# Editing an antibody Fv against a clostridial acetyltransferase

The target was an acetyltransferase from Clostridia, possibly just one domain of it: MVLTPPVYFDHGDRISFGKHFYANTDLTILDENYVTFGDNVFLAPHVSIYTAGHPIDKDVRNLELEYAKAVTIGDNVWIGGNVVINPGVTIGSDVVIDSGSVVVKDIPSHVVAGGNPCHVIRQITDKDKNNWHTQLKEYEDDIEK

The starting binder was an antibody Fv with a heavy (VH) and a light (VL) variable domain: VH: QVQLQESGPGLVAPSQSLSITCTVSGFSLTSSDVNWVRQPPGKGLEWLGMIKTDGDTAYNSALKSRLSISKDNSKSQVFLKMNSLHTDDTARYYCARTYELSLDYWGQGTTVTVSS VL: DIVLTQSPASLSASVGETVTITCRASGNINEFLAWYQQKQGKSPQLLVYYASKLADGVPSRFSGSGSGTQYSLKINSLQPDDFGSYYCQHGDDGITFGGGTKLEIK

Residues are numbered sequentially along each chain, without an antibody numbering scheme. All structures and binding effects here were computed, and none was observed in an experiment.

The site lay toward the target's C-terminal end, where a loop carrying P108 and H110 leads on to strands containing V111, V120 and Q123. From CDR-H3, VH Y99 hydrogen-bonded to target K105, VH E100 formed a salt bridge with the same lysine, and VH L101 rested against target V120 and Q123.

On the light side, VL F32 lay against target P108, V111 and Q123. VL N30 touched target H110, VL Y50 touched target P108, and VL D92 met target Q123 and hydrogen-bonded to its backbone. Each mutant was made from the running best and compared with it, beginning with this design.

## Mutant 1: VL position 91

The edit was G to F at VL position 91, in CDR-L3, and predicted binding was reduced. The glycine had only grazed target Q123, and with phenylalanine the complex could not be modelled with confidence. Glycine takes up little room and allows unusual backbone angles, so a large ring may have crowded the site or reshaped the loop. The starting design remained the running best.

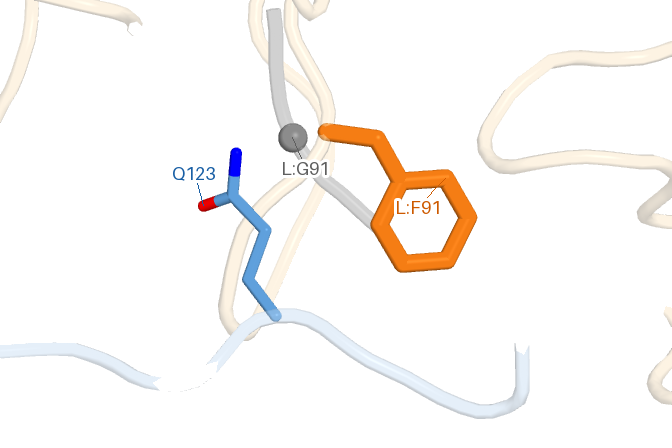
G to F at VL position 91 near target Q123, with the old side chain gray, the new one orange and target residues blue. Dashes in these pictures mark polar contacts in a single prediction; the discussion ignores those that don't recur across predictions.

## Mutant 2: VH position 101

Changing L to Q at VH position 101, in CDR-H3, reduced predicted binding. Leucine had sat against target V120 and Q123, whereas the glutamine mutant had no reliable placement. A polar amide is probably a poor substitute for a hydrocarbon next to valine, since burying it costs hydrogen bonds to water. Leucine stayed.

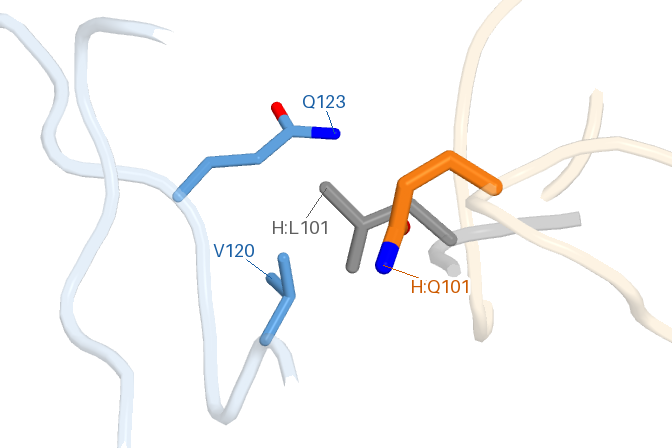
L to Q at VH position 101, with target V120 and Q123.

## Mutant 3: VL position 30

With N to R at VL position 30, in CDR-L1, predicted binding was essentially unchanged. Asparagine had leaned on target H110, and arginine kept that contact while adding a hydrogen bond to the histidine. The cost of pinning down a long, flexible side chain may have offset the new bond. The edit was not carried forward.

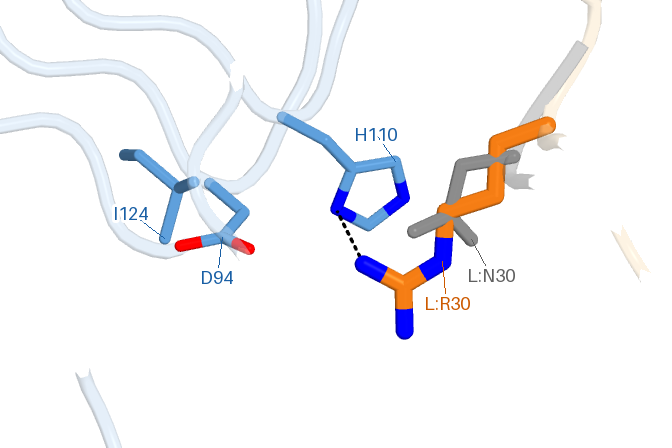
N to R at VL position 30, with target D94, H110 and I124.

## Mutant 4: VL position 90

Predicted binding was reduced by H to Q at VL position 90, in CDR-L3. The histidine had made only glancing contact with target Q123, yet replacing it left the binding mode uncertain. So slight a contact does not explain the result, though the histidine may have helped support its loop. It was retained.

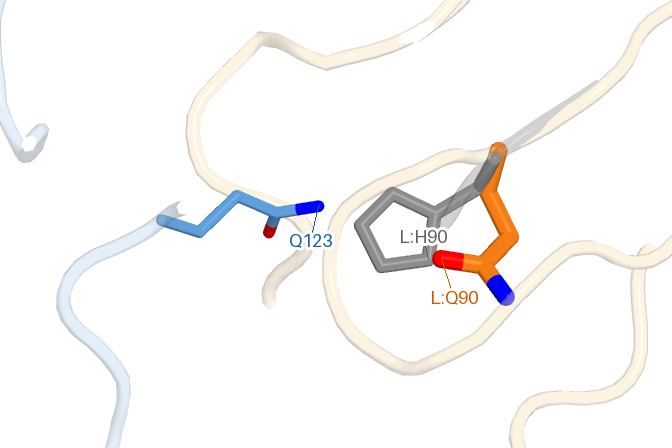
H to Q at VL position 90 near target Q123, with the mutant laid onto the earlier design's pose.

## Mutant 5: VH positions 31 and 100

This mutant combined S to N at VH position 31, in CDR-H1, with E to M at VH position 100, in CDR-H3. Together they improved predicted binding. Neither residue at VH position 31 touched the target consistently. At VH position 100, the salt bridge to target K105 gave way to methionine lying against target P108, and VL D92 also picked up contact with target R122.

An exposed salt bridge can be worth little because water competes for both charges, while methionine can mould itself to a proline ring. That was a plausible source of the gain, but this comparison could not separate the two edits. Both entered the running best.

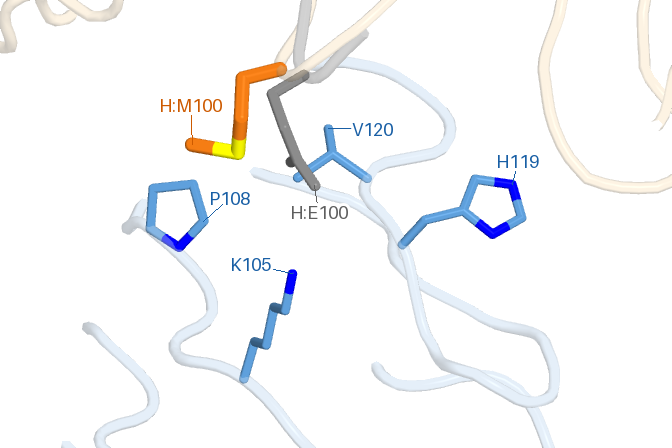
E to M at VH position 100, with target K105, P108, H119 and V120.

## Mutant 6: VH position 33

Next came D to L at VH position 33, in CDR-H1, which improved predicted binding. Aspartate had made no lasting contact, while leucine just reached target H119 and I121. Removing a charge near an isoleucine may have helped.

The light chain's contacts shifted as well. VL N30 and the backbone of VL G91 gained hydrogen bonds to target Q123. VL D92 settled against that glutamine, losing its earlier bond to the Q123 backbone and its contact with target R122. The benefit may therefore have come partly from how the whole Fv was seated. This mutant became the running best.

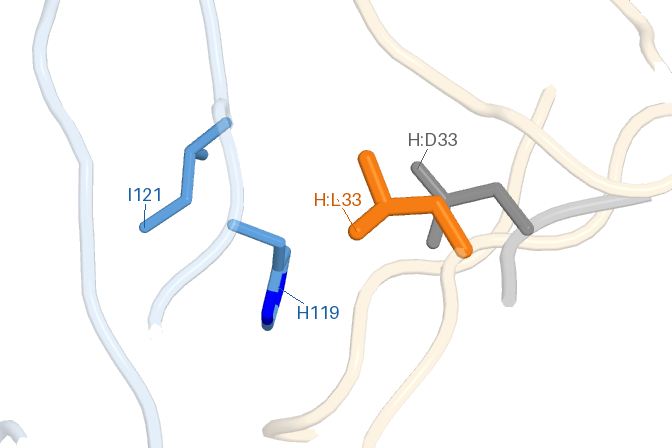
D to L at VH position 33, with target H119 and I121.

## Mutant 7: VH position 31

Reverting N to S at VH position 31 left predicted binding about the same. Asparagine had been brushing target N116, P117 and H119, and serine brushed the last two. Either small polar residue seemed adequate here. This pointed to methionine as the main contributor in mutant 5, although the test was made with VH L33 already present. The running best kept asparagine.

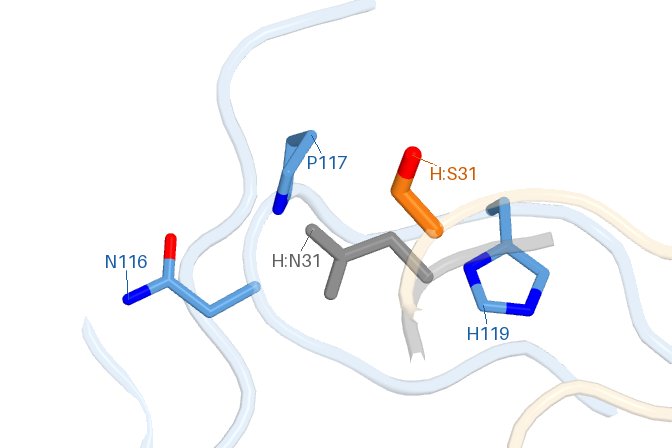
N to S at VH position 31, with target N116, P117 and H119.

## Mutant 8: VH position 101

L to I at VH position 101 sharply reduced predicted binding. Leucine had been nestled against target V120, R122 and Q123, but its isomer yielded no trustworthy complex. Isoleucine is similarly hydrophobic and branches one carbon closer to the backbone. Taken with the glutamine result, this suggested that the position depended on leucine's shape as well as its nonpolar character. Leucine was kept.

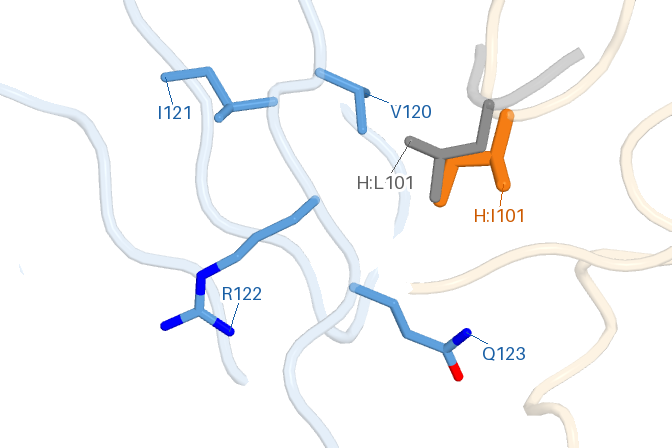
L to I at VH position 101, with target V120, I121, R122 and Q123.

## Mutant 9: VL position 32

After F to N at VL position 32, in CDR-L1, predicted binding was greatly reduced. The phenyl ring had spanned target P108, V111 and Q123, and without it the Fv could not be confidently placed. A short polar side chain probably could not cover the proline and valine as a broad aromatic face did. The edit was discarded.

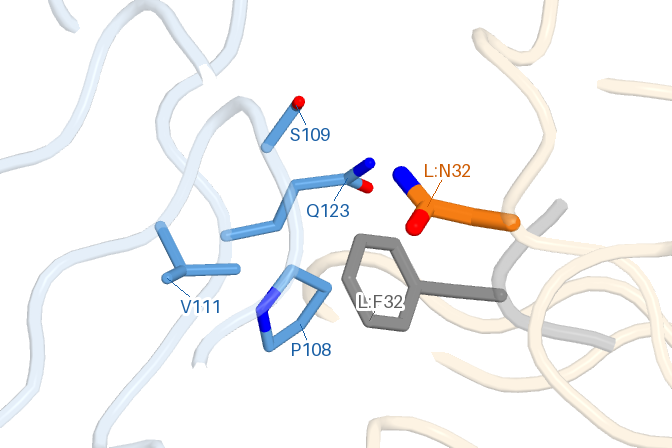
F to N at VL position 32, with target P108, S109, V111 and Q123.

## Mutant 10: VL positions 50 and 93

Y to R at VL position 50, in CDR-L2, was paired with D to S at VL position 93, in CDR-L3. Predicted binding was much reduced. Tyrosine had lain against target P108 and aspartate against target R122, while the double mutant had no dependable pose.

The pair removed an aromatic partner for proline and an acid beside arginine, and it made the binder more positive near a site carrying basic residues. Either edit, or both, could have been responsible. Neither was carried forward.

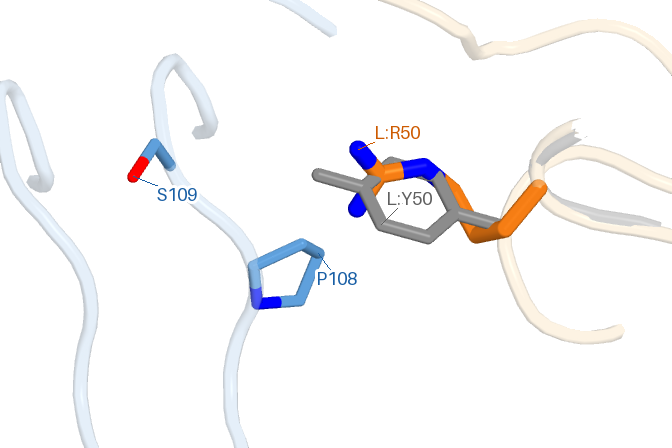
Y to R at VL position 50 near target P108 and S109, with the mutant laid onto the earlier design's pose.

## Mutant 11: VL position 92

A large reduction in predicted binding followed D to E at VL position 92, in CDR-L3. Aspartate had fitted against target Q123, and with glutamate the arrangement of the complex became uncertain. Because the charge was the same, the extra methylene was the likely problem, perhaps disturbing the close approach of CDR-L3 to the target. Aspartate remained.

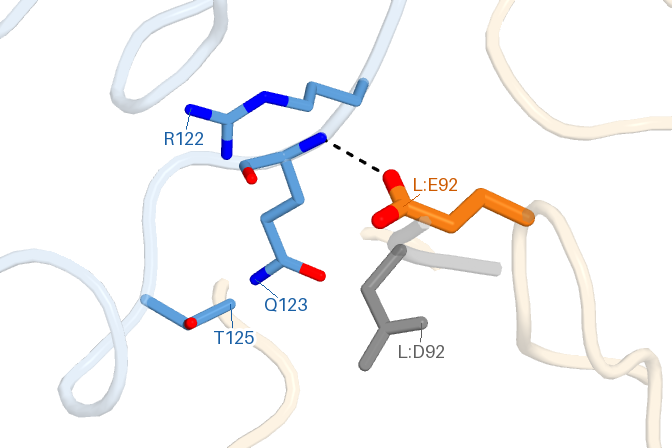
D to E at VL position 92, with target R122, Q123 and T125.

## Mutant 12: VL position 30

The edit N to S at VL position 30 strongly reduced predicted binding. By then, asparagine both touched target H110 and hydrogen-bonded to target Q123. Serine gave no convincing model of the complex. Since the longer arginine had been tolerated in the starting design, serine may simply have lacked the reach this position needed. The running best held.

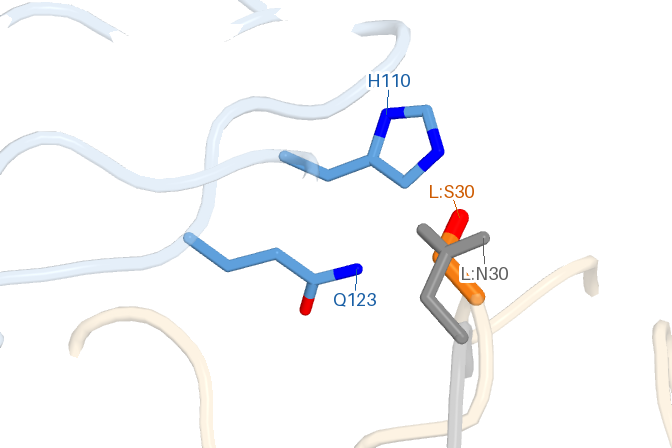
N to S at VL position 30, with target H110 and Q123.

## Mutant 13: VH position 53

With T to D at VH position 53, in CDR-H2, predicted binding was greatly improved. Threonine had only skimmed target H119, whereas aspartate hydrogen-bonded to it. A carboxylate is a good acceptor for a histidine ring's NH group.

CDR-H1 also engaged more fully. VH N31 came to rest on target H119 and bonded to the backbone of target P117, while VH L33 made firmer contact with target I121. The new bond to histidine may have anchored this edge of the interface and drawn its neighbours in. This mutant took over as the running best.

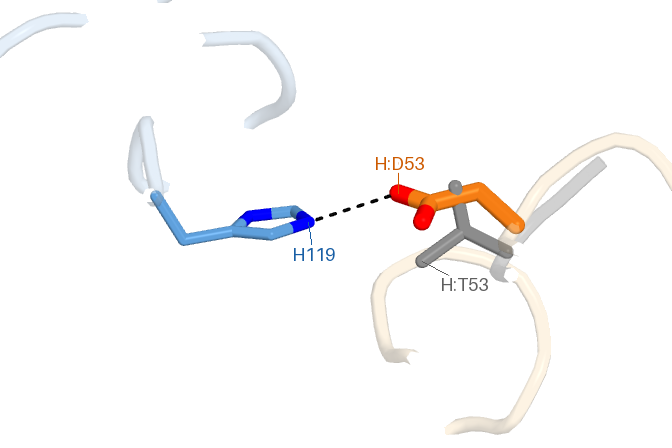
T to D at VH position 53, with target H119.

## Mutant 14: VL position 29

Changing I to L at VL position 29, in CDR-L1, left predicted binding reduced. Both residues were at the very edge of contact with target Q123, but the bonds around them differed. VL N30 and the VL G91 backbone lost their hydrogen bonds to Q123. VL D92 exchanged a backbone-to-backbone bond for a different bond to the Q123 backbone and regained contact with target R122. Isoleucine probably helped position the light-chain loops, and it was kept.

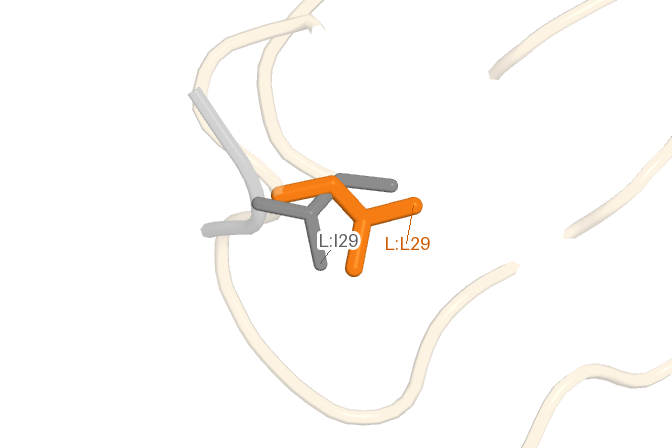
I to L at VL position 29, with no target residue close enough to be drawn.

## The best design

Mutant 13 was the best overall, with a confidently modelled interface and predicted binding greatly improved over the start. It carried S to N at position 31, D to L at position 33, T to D at position 53 and E to M at position 100, all in VH.

Its sequence was: VH: QVQLQESGPGLVAPSQSLSITCTVSGFSLTNSLVNWVRQPPGKGLEWLGMIKDDGDTAYNSALKSRLSISKDNSKSQVFLKMNSLHTDDTARYYCARTYMLSLDYWGQGTTVTVSS VL: DIVLTQSPASLSASVGETVTITCRASGNINEFLAWYQQKQGKSPQLLVYYASKLADGVPSRFSGSGSGTQYSLKINSLQPDDFGSYYCQHGDDGITFGGGTKLEIK

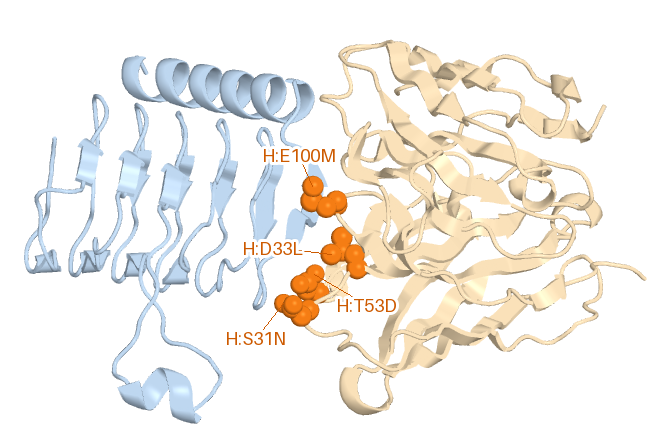
The whole final complex, with the target pale blue, the binder pale orange and side chains that differ from the start as orange spheres.

## What this target wants from a binder

The predictions favored nonpolar cover over the target's P108, V111 and V120. That meant an aromatic ring at VL position 32 and, specifically, leucine at VH position 101. VH M100 and VL Y50 also met target P108, although neither was changed on its own.

Along the target's H119 and I121, they favored the hydrogen-bond acceptor VH D53 and the hydrophobic VH L33. VH N31 ended up bonding to the backbone of target N116 and P117, but its advantage over serine was untested in that setting.

Around target Q123, they favored preserving the hydrogen bonds from VL N30 and the backbones of VL G91 and D92, along with the probable support from VL I29 and H90. The changes to avoid were bulk at VL position 91, a shorter side chain at VL position 30, polar replacements at VL position 32 or VH position 101, and the joint loss of VL Y50 and D93. Even conservative swaps at VH position 101 and VL positions 29 and 92 reduced predicted binding, suggesting that exact shape mattered as much as chemical class.